# Designing a minibinder against a bacterial acetyltransferase

The target is a predicted acetyltransferase of the GNAT superfamily from *Micromonospora*, and the binder is a 64-residue minibinder.

Target sequence: MSSEEQALVAEELIDSVERGRFELYRDGELVGWLYYTHLKPNRYALRHTEVESSHQHQGVAGAMVRRVFDEIRAREGTITAICPFVVEFLSRTTTYADLIDARHPGYSDRAAAESAQAKTGG

Starting binder sequence: QELSPEELFAKFIELMARLSKVGSEESKALLRKASREHSEEGKSDEELYELYKRQVREMEKVLQ

In silico complex, binder last:
């Protein structure tokens, strides 16, 4: 069995509509979350990725983003890449390029996304 | 220096999220009403840019 399968025995992605975020759980523990906004059904602007502090540098953000993309694809949706991590993830693979929103693709460069969040972040 | 189209849209989205955290149903209703009045349908990229620029300005005034 792959190391990934052994490490992810009870991994679940939950869409928390009330909080406007996808939530990744491992063995019932919330380990990461990705905030989104959508103005129209099936158009997801992915704004911000967070990983629980004790689980950082353990592949949580990448695993979560893959599950989020798979879910949006299953919903026949598109993404707008605002979150710097999502922008970086998309820059390293073409697997999910078909999900990028034609009208509002978001950023294609992580540095641009990070600079923009510094300007608007509080 | 003016925001790029992607920066403006991202700012619009972030301001919407911030206003929704203010949390009143009246604030959310006003945001939904404004968004409906400014449909993307039939608009050029230039028209959308100006629309979002105005909406961002309005949202910033409310958040200040």
């Amino acid at each position: 069995m792959s190391s990934e399968e052994q490490a992810l025995v009870a991994e679940e992605l939950i869409d928390s509509v009330e909080r406007g975020r996808f939530e990744l759980y491992r063995d019932g523990e919330l380990v990461g979350w990705l905030y989104y906004t959508h103005l129209k059904p099936n158009r997801y602007a992915l704004r911000h990725t967070e990983v629980e502090s004790s689980h950082q540098h353990q592949g949580v953000a990448g695993a979560m983003v893959r599950r989020v993309f798979d879910e949006i694809r299953a919903r026949e949706g598109t993404i707008t890449a605002i979150c710097p991590f999502v922008v970086e993830f998309l820059s390293r693979t073409t697997t999910y390029a078909d999900l990028i929103d034609a009208r509002h693709p978001g950023y294609s460069d992580r540095a641009a996304a990070e600079s923009a969040q510094a300007k608007t972040g509080g | 220096q003016e925001l790029s189209p992607e920066e403006l849209f991202a700012k619009f989205i972030e301001l919407m999220a911030r206003l929704s955290k203010v949390g009143s149903e009246e604030s959310k209703a006003l945001l939904r009403k404004a968004s409906r009045e400014h449909s993307e349908e039939g608009k050029s990229d230039e028209e959308l840019y100006e629309l979002y620029k105005r909406q961002v300005r309005e949202m910033e005034k409310v958040l200040q």

Every structure and every effect on binding described here comes from computation, not from an experiment.

## Helix 1 against the target's strands

Trial 1 is I13L+K43M, one replacement in helix 1 and one in the loop before helix 3. If I13L+K43M is tested, it should come out far behind the running best, which for now is the starting design. I13 sits against the target's T37, L39, A45, R47 and I82, while K43 uses its backbone to hydrogen-bond the target's R103. The model can't place the variant reliably, so its new contacts are unknown. Leucine is as greasy as isoleucine but shaped differently, which may matter in a close fit, though K43M could share the blame.

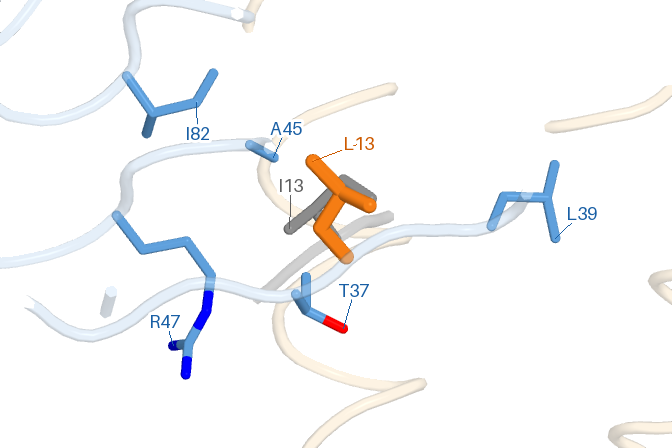
Binder replacement I13L (old side chain gray, new one orange) with the target's T37, L39, A45, R47 and I82 in blue. Throughout, dashed lines are the polar contacts of just the one model drawn; the text follows the consensus of the predictions, so the two can differ.

Trial 2 is F9L+A10I, two neighbors in helix 1. With F9L+A10I, the binder likely ranks far below the running best, which is kept. F9 lies against the target's L39, T80 and H104, and A10 touches I82 and Y107. The variant again has no dependable modelled position. One replacement removes an aromatic ring and the other adds bulk to a small site; either could plausibly hurt.

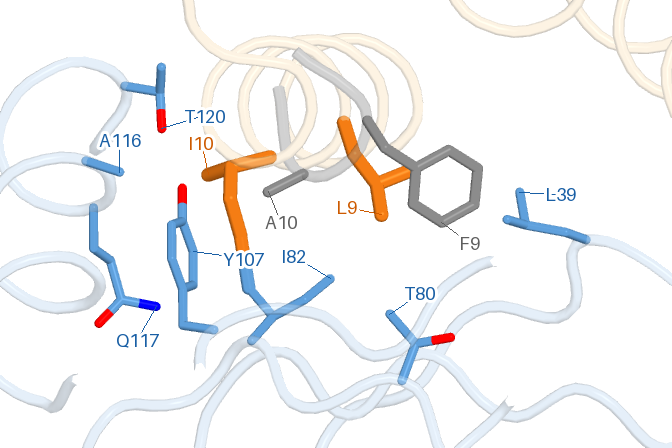
Binder replacements F9L and A10I near the target's L39, T80, I82 and Y107.

Trial 3 is F9L+M16F, both in helix 1. F9L+M16F is predicted to make binding much weaker, so it is dropped. M16 starts out resting on the target's L39, which F9 also touches. No trustworthy pose emerges here either. Losing the ring at 9 may be part of the problem, but the pair doesn't show which replacement does the harm.

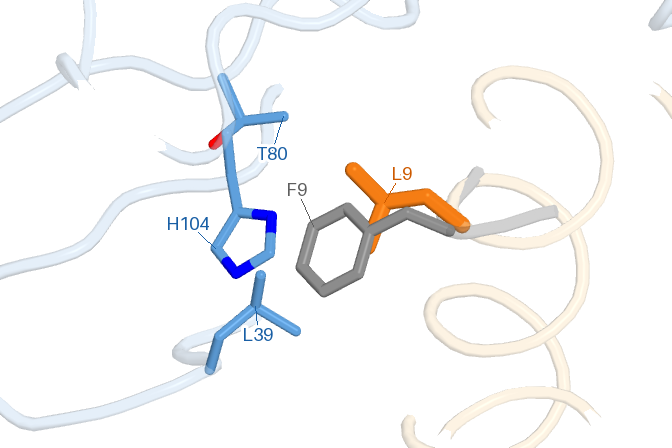
Binder replacement F9L near the target's L39, T80 and H104.

## The loop and helix 3 near the target's R103

Trial 4 is E40A, a single replacement in the loop. E40A weakens predicted binding to the target, and the starting design remains the running best. E40 forms a salt bridge with the target's R43 and a hydrogen bond with its H104. A40 keeps neither and offers only a backbone hydrogen bond to R103. The likely reason is the lost negative charge beside a basic residue.

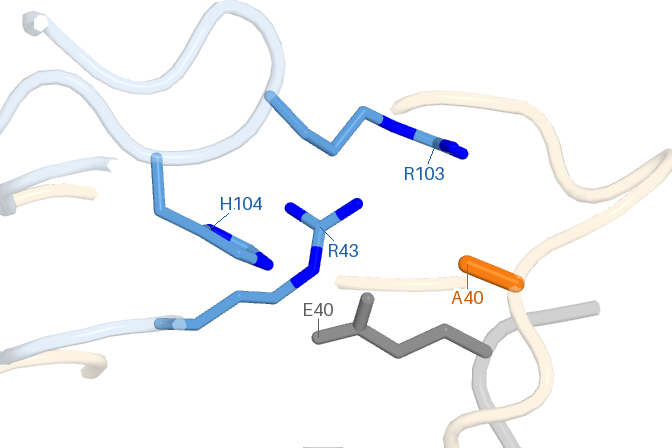
Binder replacement E40A near the target's R43, R103 and H104.

Trial 5 is S39D+L48E, at the end of helix 2 and in helix 3. The S39D+L48E variant is a keeper, predicted to bind the target better, and it becomes the running best. S39 had no steady contact, whereas D39 forms a salt bridge with the target's K40. L48 lay against the target's R103; E48 is only loosely near it. The gain comes even though E40 loses its bonds to R43 and H104, and K43 its bond to R103. Added negative charge facing a basic surface probably helps, but the two replacements can't be ranked.

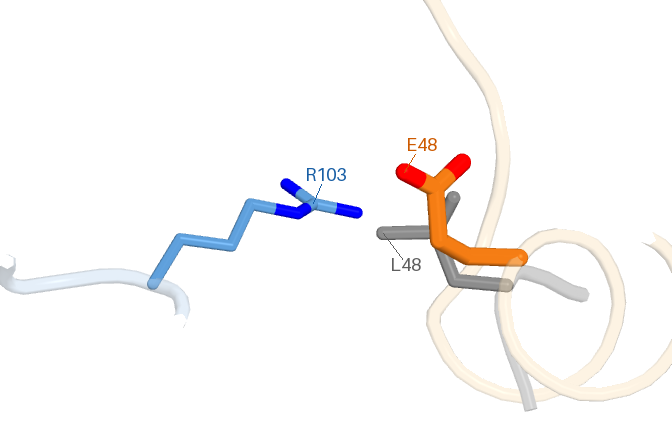
Binder replacement L48E near the target's R103.

Trial 6 is A10F+D45N, in helix 1 and at the start of helix 3. Here A10F+D45N lowers predicted binding by a wide margin, and the running best stands. F10 still touches the target's I82 but not Y107, and nearby E7 loses Y107 too. N45 replaces D45's salt bridge to R103 with a hydrogen bond. A large ring may crowd position 10, and a neutral side chain gives up charge pairing at 45; the trial doesn't separate them.

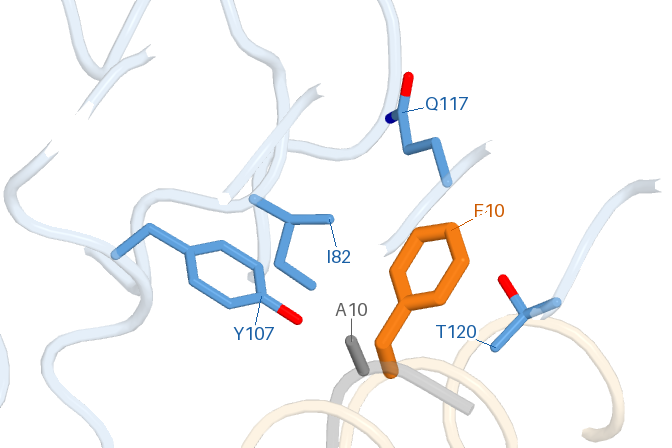
Binder replacement A10F near the target's I82, Y107, Q117 and T120.

## Helix 2 near the target's L39 and K40

Trial 7 is S20K+S35I, in helices 1 and 2. If S20K+S35I is tested, it should come out ahead of the running best, and it is carried forward. S20 had no steady contact; K20 comes loosely near the target's T37 and H38. S35 gives up a backbone hydrogen bond to K40, and I35 sits lightly by L39. The binder's H38 now makes a backbone hydrogen bond to K40 instead. A greasy side chain near L39 is a reasonable partial explanation, but these contacts are too slight to settle it.

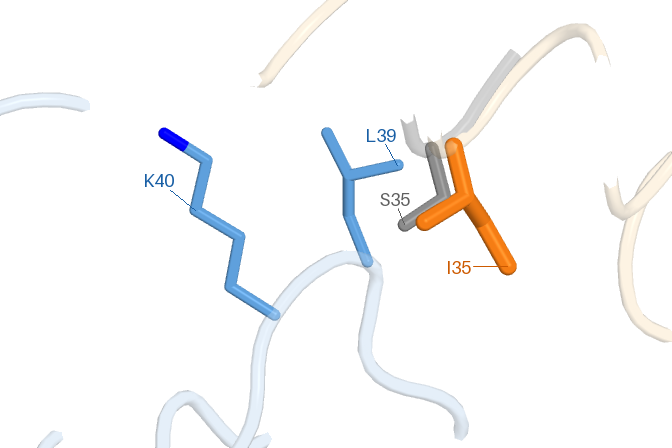
Binder replacement S35I near the target's L39 and K40.

## Helix 1 from the target's Y107 to its R47

Trial 8 is E6V+A10F, both in helix 1. With E6V+A10F, the binder likely ranks far below the running best, which is unchanged. E6 leans on the target's Y107, and A10 touches Y107 and I82. The variant's pose is too uncertain to read. As in trial 6, the bulk of F10 is a suspect, but again it has a partner.

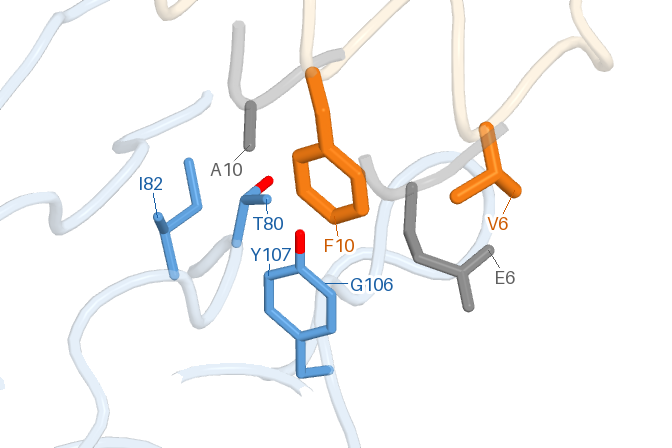
Binder replacements E6V and A10F near the target's T80, I82, G106 and Y107.

Trial 9 is E7Y+E48Q, in helices 1 and 3. E7Y+E48Q is predicted to make binding weaker, so neither replacement is kept. E7 touches the target's Y107 and A116 and forms a salt bridge with K119; Y7 keeps only A116. Q48 stays loosely near R103, as E48 was. E40 regains its salt bridge to R43 and adds contacts with R103, yet the prediction still falls. Both replacements remove a negative charge near a basic residue, which may be the cost.

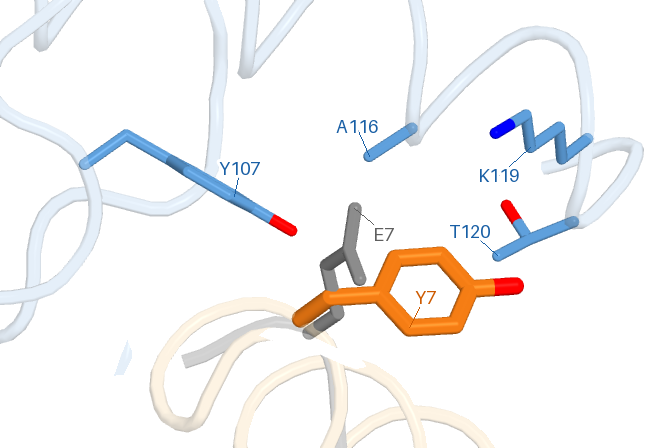
Binder replacement E7Y near the target's Y107, A116, K119 and T120.

Trial 10 is A17M, alone in helix 1. A17M greatly weakens predicted binding to the target, and A17 stays. M17 keeps A17's contact with the target's R47 and adds T37, while E6 reaches G106 and E14 reaches T120. In exchange, E7 loses both Y107 and the salt bridge to K119. The longer side chain probably disturbs how the helix sits, so its extra contacts don't pay.

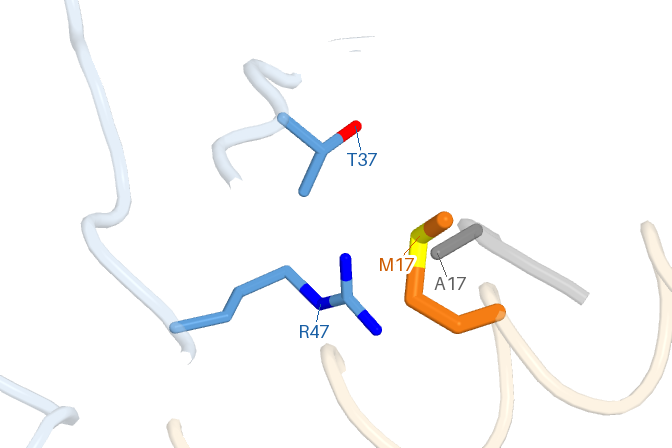
Binder replacement A17M near the target's T37 and R47.

Trial 11 is M16R+K20A, both in helix 1. The M16R+K20A variant is a drop, predicted to bind the target far worse. M16 touches the target's T37 and L39; R16 swaps these for a hydrogen bond to the backbone of H38. A20 loses K20's loose approach to T37 and H38. F9 gains L39 and E40 gains R43 and R103, but F12 loses L39. Putting a charge where a greasy side chain met L39 is a likely cost, though K20A may contribute.

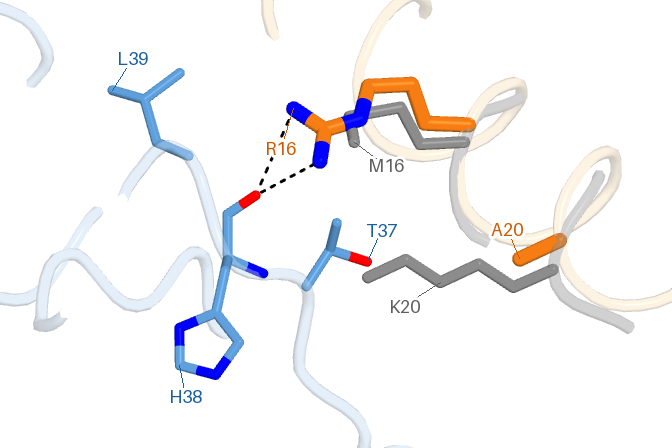
Binder replacements M16R and K20A near the target's T37, H38 and L39.

Trial 12 is E6L+E48R, in helices 1 and 3. Here E6L+E48R sharply lowers predicted binding, and the running best holds. L6 keeps the target's Y107 and adds G106, while R48 places a positive charge close to R103. Binder residues L3, K20 and E40 pick up contacts with K119, V17 and R43. Meanwhile E7 and A10 lose Y107, and F9 loses T80. Repulsion between R48 and R103 is the plainest candidate, but E6L is not cleared.

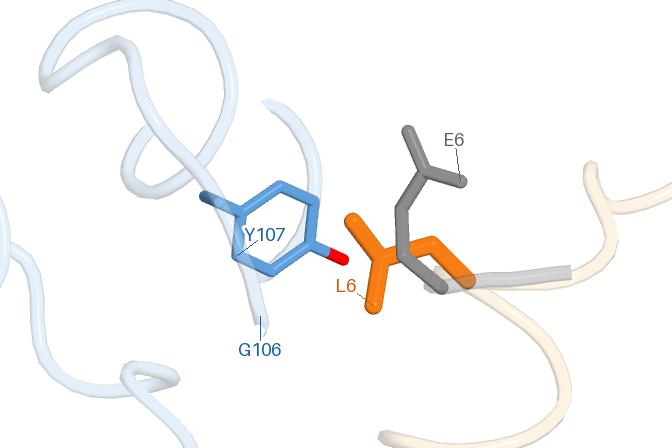
Binder replacement E6L near the target's G106 and Y107.

Trial 13 is F9W, alone in helix 1. If F9W is tested, it should come out far behind the running best, so F9 remains. F9 touches the target's T80 and H104. W9 keeps both, adds A45 and I82, and hydrogen-bonds H104; I35 also gains L39. The only listed loss is A10's contact with Y107. These contacts don't explain so large a drop, though tryptophan's extra size may strain the fit.

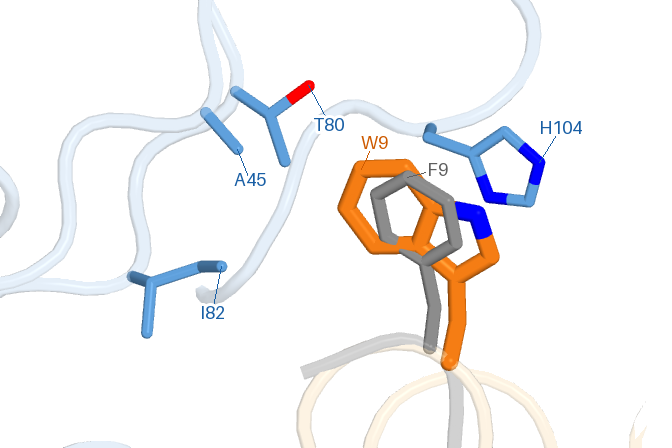
Binder replacement F9W near the target's A45, T80, I82 and H104.

Trial 14 is E7R+I13L, both in helix 1. With E7R+I13L, the binder likely ranks far below the running best, and both replacements are discarded. E7 pairs with the target's K119, and I13 sits among T37, A45, R47 and I82. The modelled pose can't be trusted, so nothing can be said of the new contacts. R7 would bring positive charge toward K119, a probable penalty, while I13L may add its own.

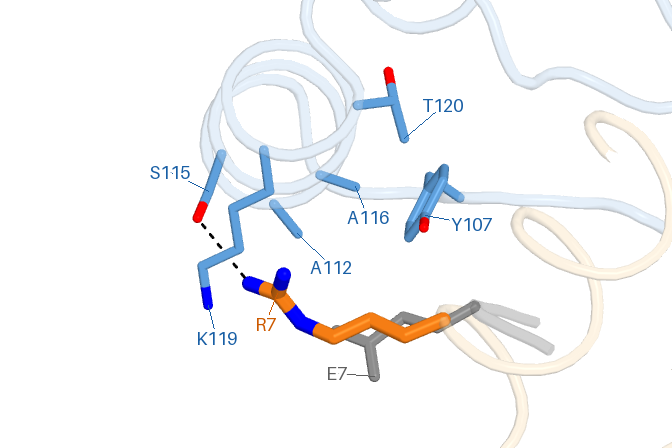
Binder replacement E7R near the target's Y107, A116, K119 and T120.

## Helix 3 beside the target's L39 and H104

Trial 15 is Y52F, alone in helix 3. Y52F makes predicted binding stronger, and F52 joins the running best. Y52 touches the target's L39 and H104 and also hydrogen-bonds H104. F52 keeps the two contacts and loses the hydrogen bond. The ring seems to matter more than the hydroxyl, perhaps because a polar group is costly to bury beside L39.

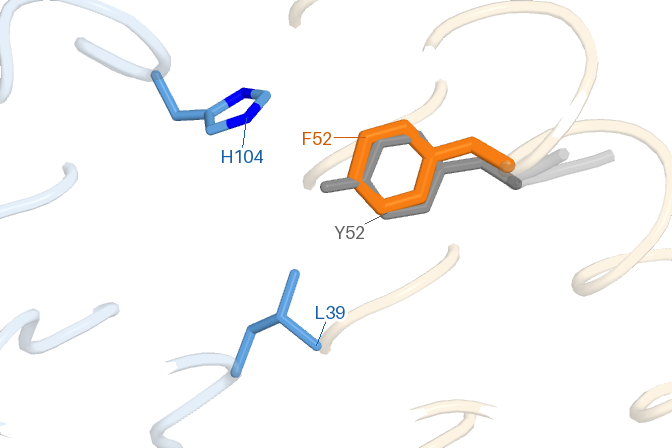
Binder replacement Y52F near the target's L39 and H104.

## Helix 1 and the loop before helix 3

Trial 16 is F9I+E14R, both in helix 1. F9I+E14R greatly weakens predicted binding to the target and is set aside. I9 keeps the target's H104 but loses T80. E14's salt bridge with R47 disappears, leaving R14 loosely near T120 and G122, and M16 loses L39. Reversing the charge near R47 is a likely cost, as is losing the ring at 9.

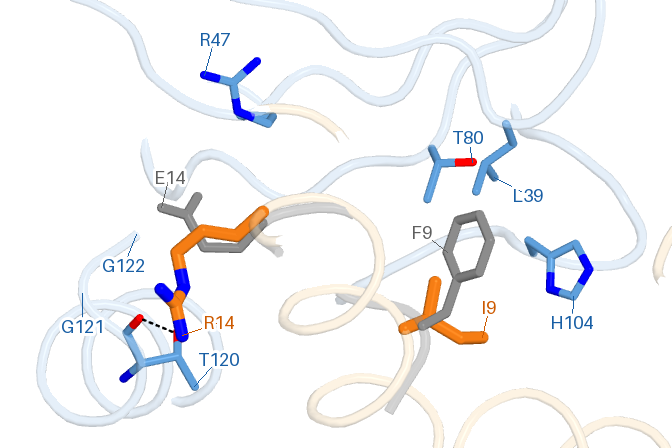
Binder replacements F9I and E14R near the target's R47, T80, H104, T120 and G122.

Trial 17 is F9H+I13Y, both in helix 1. The F9H+I13Y variant is a drop, predicted to bind the target far worse. F9 and I13 together cover the target's T37, A45, R47, T80, I82 and H104. The variant has no reliable pose to compare. Histidine is more polar than phenylalanine, and tyrosine is bulkier than isoleucine, so either could upset a greasy, fitted surface.

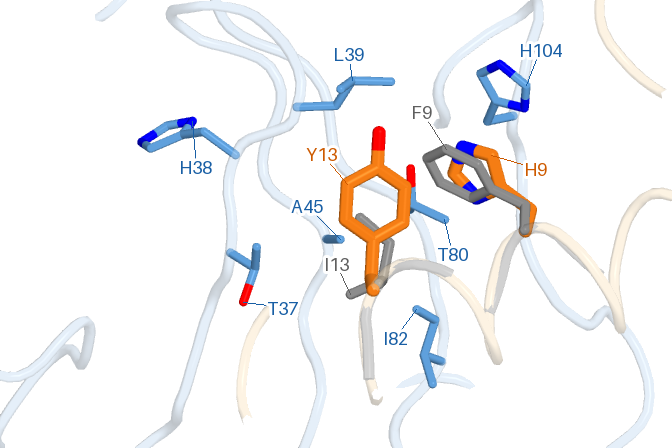
Binder replacements F9H and I13Y, laid onto the earlier design's pose, near the target's T37, A45, T80, I82 and H104.

Trial 18 is S44G, alone in the loop just before helix 3. Here S44G lowers predicted binding by a large margin, and S44 is retained. S44 is only loosely near the target's R103, and the variant can't be placed with confidence. Contacts therefore don't explain the result; glycine's flexibility may loosen the loop.

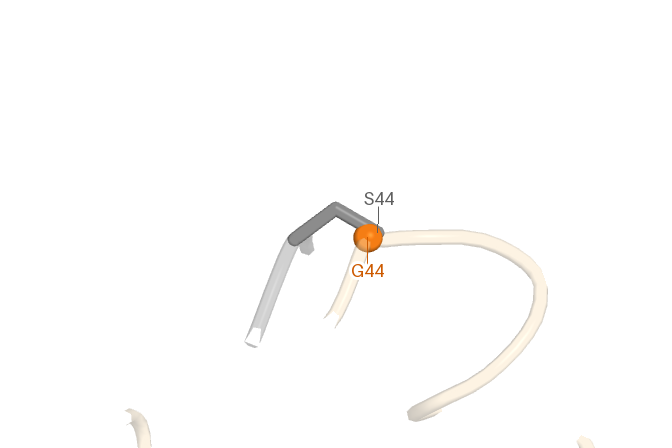
Binder replacement S44G, with no target residue close enough to be drawn.

## The final design

The overall best is the design from trial 15, carrying S20K, S35I, S39D, L48E and Y52F. It is predicted to bind far better than the starting design.

Final binder sequence: QELSPEELFAKFIELMARLKKVGSEESKALLRKAIREHDEEGKSDEEEYELFKRQVREMEKVLQ

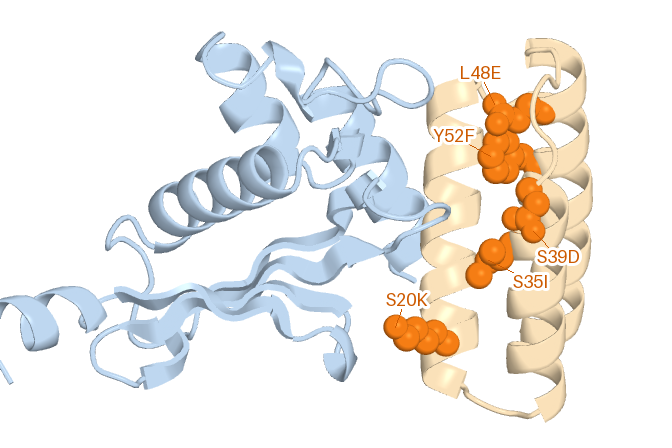
The whole final complex, target pale blue and binder pale orange, with the side chains that differ from the start as orange spheres.

## What this target wants from a binder

The predictions favor a greasy, closely fitted face on helix 1. Phenylalanine is preferred at 9: tryptophan fails alone, and leucine, isoleucine and histidine fail in pairs. Isoleucine at 13 and methionine at 16 also look best left alone, though their replacements were never tested singly. Position 17 should stay small, and position 10 probably should too.

Around that face, the target's basic residues call for negative charge. E14 faces R47, while D45 and E48 both form salt bridges with R103 in the final model. Positive side chains at 7, 14 and 48 all appear in losing pairs, so avoiding them is sensible but not proven. E6 and E7 are also worth keeping, with the same caution. E40 is less clear: removing it hurts the starting design, yet the final model lists no contact for it.

On helix 3, position 52 wants an aromatic ring without the hydroxyl, the clearest gain because it was tested alone. S44 is best kept, for reasons the contacts don't reveal. Finally, more contacts don't guarantee a better prediction: F9W and A17M both add some and still fall far behind.